An exposed β-strand poses a double chemical problem: a binder must satisfy a row of backbone amides and carbonyls while accommodating the mixed hydrophobic and polar side chains that flank them. The site considered here was such a strand, with its neighbouring helices and loops, in an N-acetyltransferase domain-containing protein from Gammaproteobacteria. All structures and effects on binding were computed by modelling, and none was measured.

Target sequence: MIFRLFFTQRRAGMETKRLKLIPACLERAEEAHQAVLRSQKTLEVYLPWVPHVLTLEAMIEGTEKAIANFDNFEEELRYFIIEKESDRLIGAVGLMIKDQEVSSFEIGYWQDDSAVGNGYISEAVLELERYAFEDLGARRIAITADSTNLKSRAVAKRCGYDFEGELRHDRVSTSGELSNTVVYAKIRH

Starting minibinder, 66 residues: GWRAFTIEYPHGGMEYRYEVEVPASASDREADEVVLKVLEELYEAVGGRNPTLARKIREVRRRLAQ

The binder's second strand and the preceding loop ran antiparallel to the target strand, with binder G13, E15, R17, E19 and E21 making backbone hydrogen bonds to target A12, R10, T8, F6 and R4, respectively. Each step was made on, and compared with, the baseline, meaning the best design up to that point.

In the first step, predicted binding with G12→R held about level. Binder G12, in a loop, had only grazed target F70, F73 and L136, whereas arginine lay against F73 and hydrogen-bonded to target Q100. These contacts brought no evident net gain, and glycine was retained.

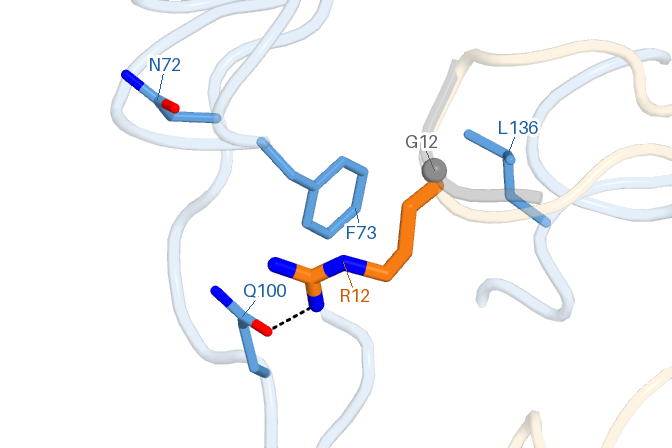
G12→R with target N72, F73, Q100 and L136, showing the old side chain in gray, the new one in orange and target residues in blue. Each close-up shows one of several predicted models, with close polar atoms joined by dashes; the text goes by what most predictions agree on, which may be fewer bonds.

The V20→M variant had lower predicted affinity than the baseline. Valine, on the binder's second strand, had rested against target L5, and with methionine no reliable pose was obtained. A compact, β-branched residue probably suited this spot better than a long, flexible one, and valine stayed.

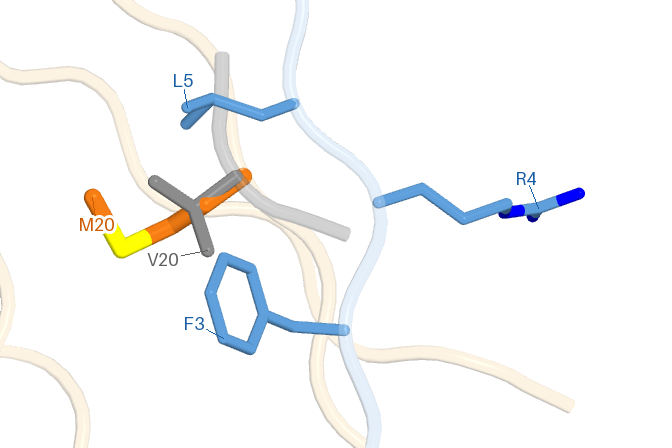
V20→M with target F3, R4 and L5.

Within the same strand, Y16→N increased the binder's predicted affinity. Tyrosine had leaned on target Q9; asparagine hydrogen-bonded to Q9 and contacted target F7, while V38 in the binder's first helix gained a contact with target L5. The smaller amide may have matched the glutamine while letting nearby hydrophobic surfaces close together. This variant became the baseline.

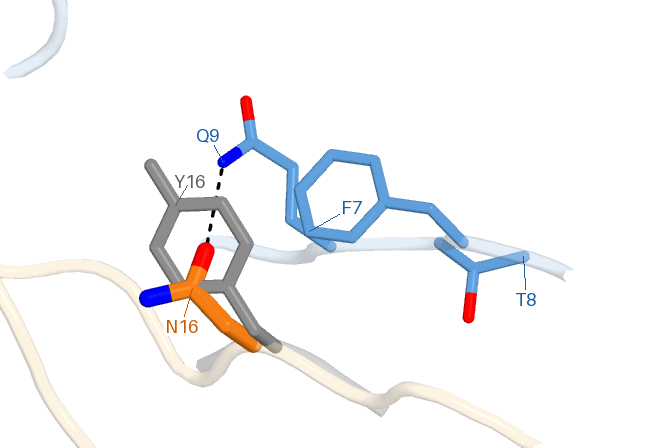
Y16→N with target F7, T8 and Q9.

R17→P was predicted to destabilize the complex severely. Binder R17 had paired through its backbone with target T8, midway along the strand, and the proline variant could not be placed with confidence. Proline lacks an amide hydrogen and constrains the backbone, so it probably broke the pairing. The substitution was discarded.

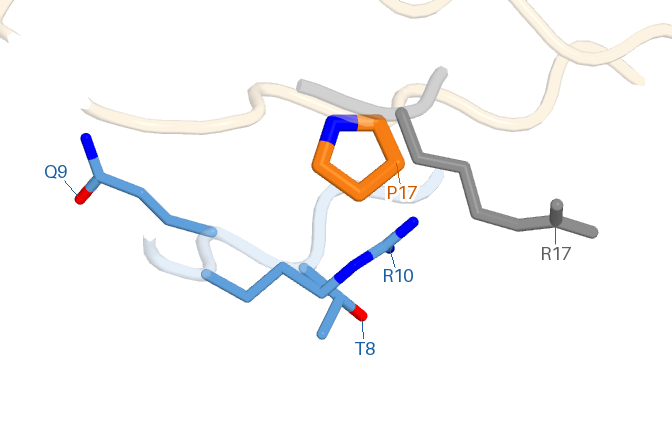
R17→P with target T8, Q9 and R10.

E19→I left the modelled binder much less adherent to the target. Glutamate had both paired with the backbone of target F6 and lain against that residue, whereas isoleucine gave no dependable pose. The contacts did not explain this loss, since isoleucine ordinarily suits strands and aromatic neighbours. E19 was kept.

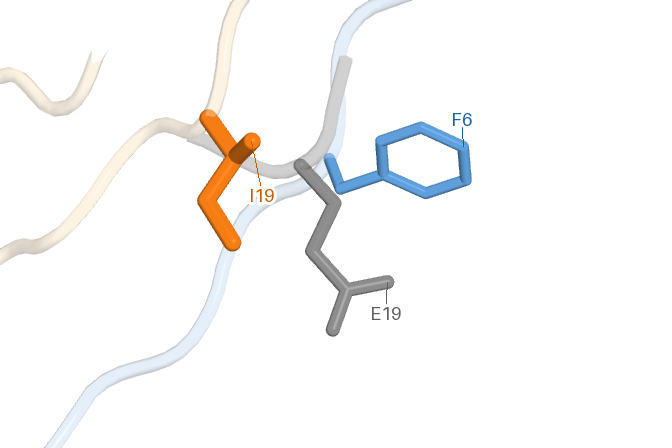
E19→I with target F6.

Predicted binding with V20→E worsened sharply. In place of the valine contact with target L5, there was no well-defined complex, plausibly because a carboxylate is costly to bury against leucine. Together with the milder loss for methionine, this suggested that both shape and hydrophobicity mattered at binder position 20. The baseline was unchanged.

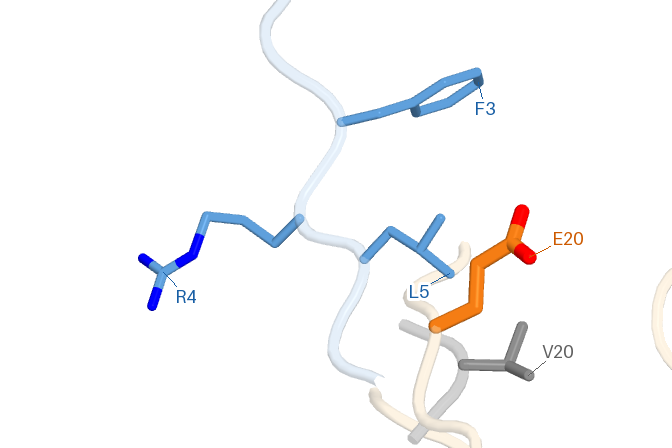
V20→E with target F3, R4 and L5.

For M14→Y, computed affinity was far below the baseline. Methionine, at the start of the binder's second strand, had touched target R11 and D71. Tyrosine kept both, reached target Q9 and R10, and hydrogen-bonded to D71. The added contacts did not account for the result, although a rigid ring may have fitted less easily than a pliable chain. Methionine remained.

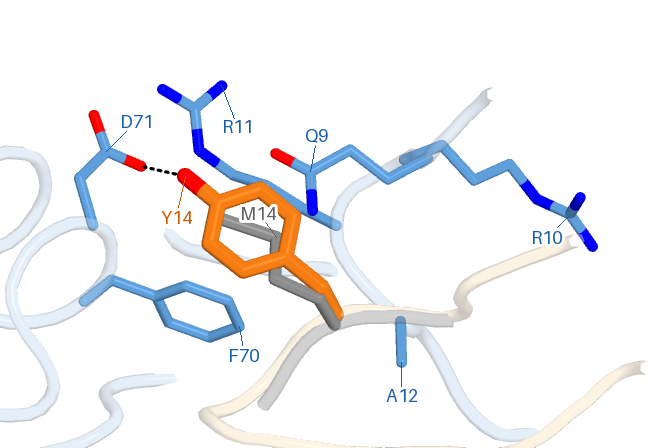
M14→Y with target Q9, R10, R11 and D71.

In the binder's second helix, T52→D decreased the expected affinity. Threonine had only brushed target D135, and aspartate placed a second negative charge close to it. Repulsion between the carboxylates was the likely cause, and the substitution was dropped.

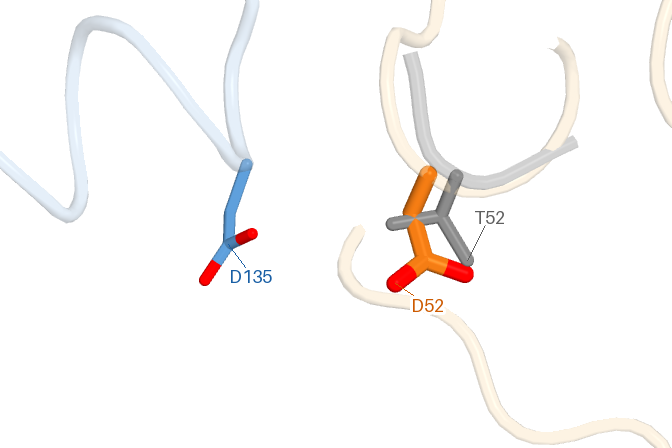
T52→D with target D135.

G12→Y strongly destabilized the modelled complex and was set aside. Where glycine had scarcely met the target, tyrosine lay against target F73, but without the hydrogen bond to Q100 that arginine had made. The binder loop may have paid for the added bulk and lost flexibility without any polar compensation.

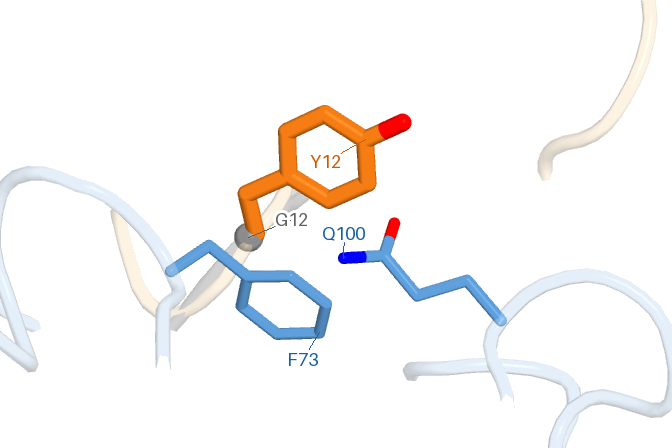
G12→Y with target F73 and Q100.

R17→T gave the binder a firmer predicted hold on the target. The backbone hydrogen bond to target T8 persisted, and binder G12 gained a backbone hydrogen bond to target Y131. Threonine favors extended conformations and may have steadied the pairing that proline had presumably disrupted. T17 was carried forward alongside N16.

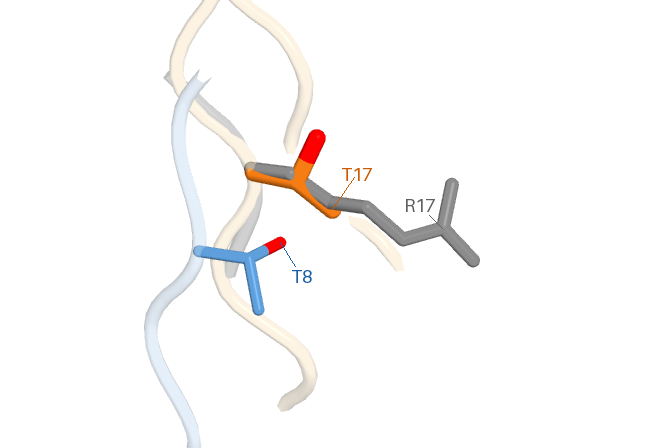
R17→T with target T8.

Computed binding with H11→M deteriorated greatly. Histidine, in the binder's first strand, had made only glancing contact with target L136, and methionine made no consistent contact. So small an interfacial change did not explain the loss, which may have arisen in the shape of the adjoining binder loop. Histidine was retained.

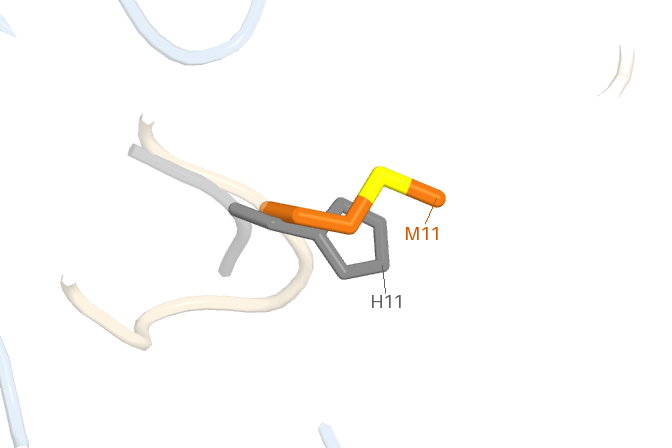
H11→M, with no target residue near enough to be drawn.

The M14→D variant had much lower predicted affinity and was not kept. In this baseline, methionine had lain across target Q9, R11 and D71, while aspartate yielded no trustworthy pose. The short carboxylate probably lost that packing and may also have been repelled by D71.

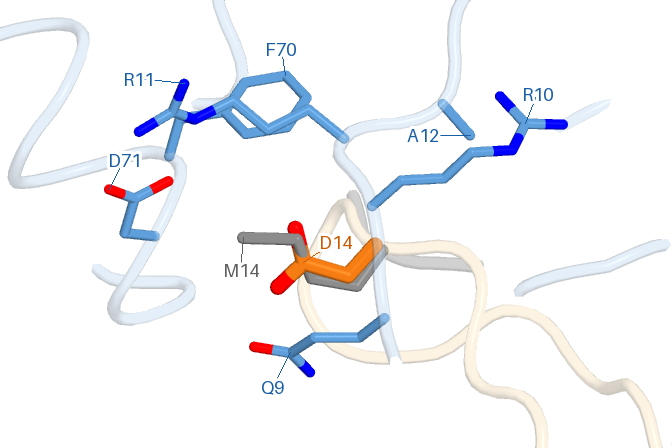
M14→D, superimposed on the earlier design's pose, with target Q9, R10, R11 and D71.

Made together, G12→R and P51→K increased the binder's predicted affinity. Arginine again met target F73 and hydrogen-bonded to Q100, replacing the glycine backbone bond to target Y131. In the binder's second helix, the proline contact with target G137 gave way to a lysine salt bridge with target E134, and elsewhere binder V34 lost its contact with target M1. The earlier neutrality of G12→R pointed toward the salt bridge, but the baseline had since changed and P51→K was never tested alone, so the gain could be assigned only to the pair. Both substitutions entered the baseline.

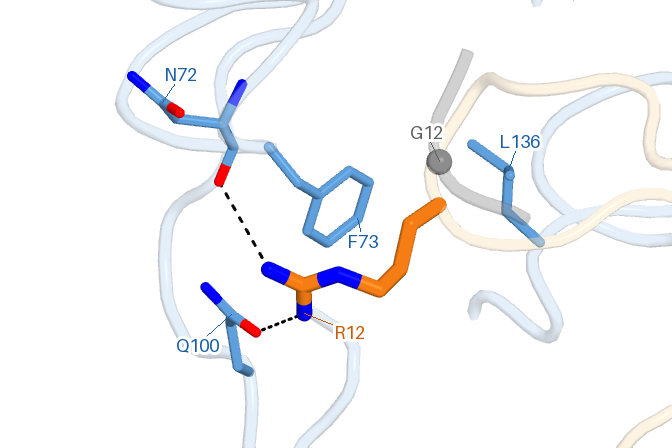
G12→R, one of the paired substitutions, with target N72, F73, Q100 and L136.

N16→F was computed to destabilize the complex markedly. Phenylalanine rested on target Q9, as the original tyrosine had, but gave up the hydrogen bond to Q9 and the contact with target F7, although binder V34 regained target M1. Both aromatic residues thus fared worse than asparagine, consistent with a preference for a small polar side chain. N16 stayed.

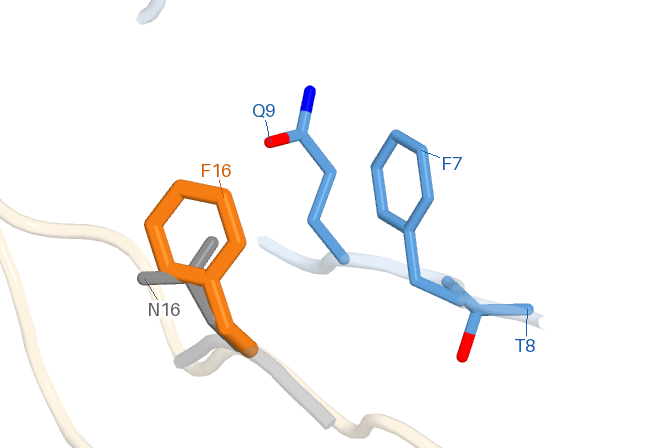
N16→F with target F7, T8 and Q9.

Made together, M14→R and E15→Q greatly weakened the binder's predicted grip. Arginine hydrogen-bonded to target Q9 and the backbone of D71, formed a salt bridge with D71, and lay against Q9 and R10, but lacked the methionine contact with R11. Glutamine preserved the backbone pairing and packing that glutamate had made with target R10. The new polar contacts did not explain the decline. Earlier results made the loss of methionine a suspect, but neither substitution was isolated, and neither was kept.

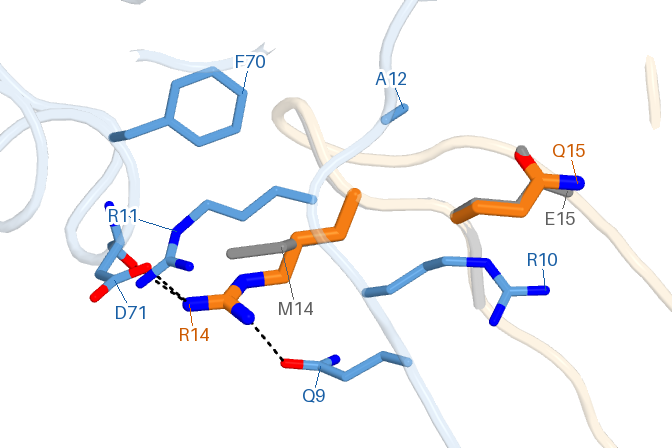
M14→R and E15→Q with target Q9, R10, R11 and D71.

The best design overall carried G12→R, Y16→N, R17→T and P51→K. Its interface was modelled with confidence, and its predicted binding was far better than that of the starting design.

Final sequence: GWRAFTIEYPHRGMENTYEVEVPASASDREADEVVLKVLEELYEAVGGRNKTLARKIREVRRRLAQ

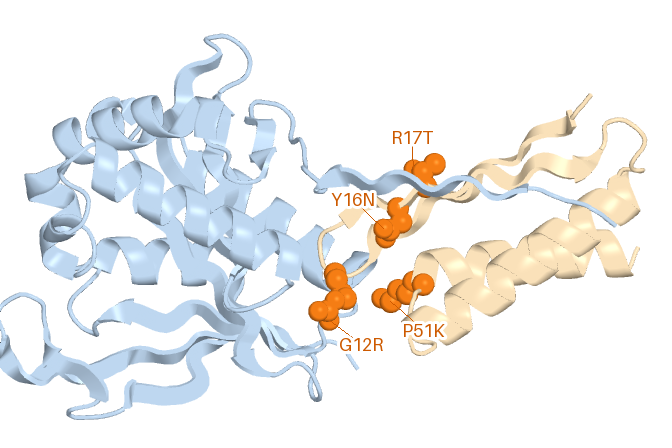
The final complex, with the target in pale blue, the binder in pale orange and the side chains that differ from the start as orange spheres.

Taken together, the predictions favored an unbroken backbone pairing from binder position 13 to 21, laid against target A12 to R4. Along it they preferred flexible, uncharged methionine at 14, a small amide at 16 to meet target Q9 and F7, strand-forming threonine at 17, glutamate over isoleucine at 19, and compact, hydrophobic valine at 20 against target L5. Binder Y18, V34 and V38 covered target F7, F3 and L5, and binder E21 formed a salt bridge with target R4, although these positions were not varied. At the periphery, the predictions favored keeping H11 and combining arginine at 12, beside target F73 and Q100, with lysine at 51, opposite target E134. They disfavored proline within the paired strand, aromatic rings at 12, 14 and 16, a long or charged side chain at 20, and acidic residues facing target D71 or D135.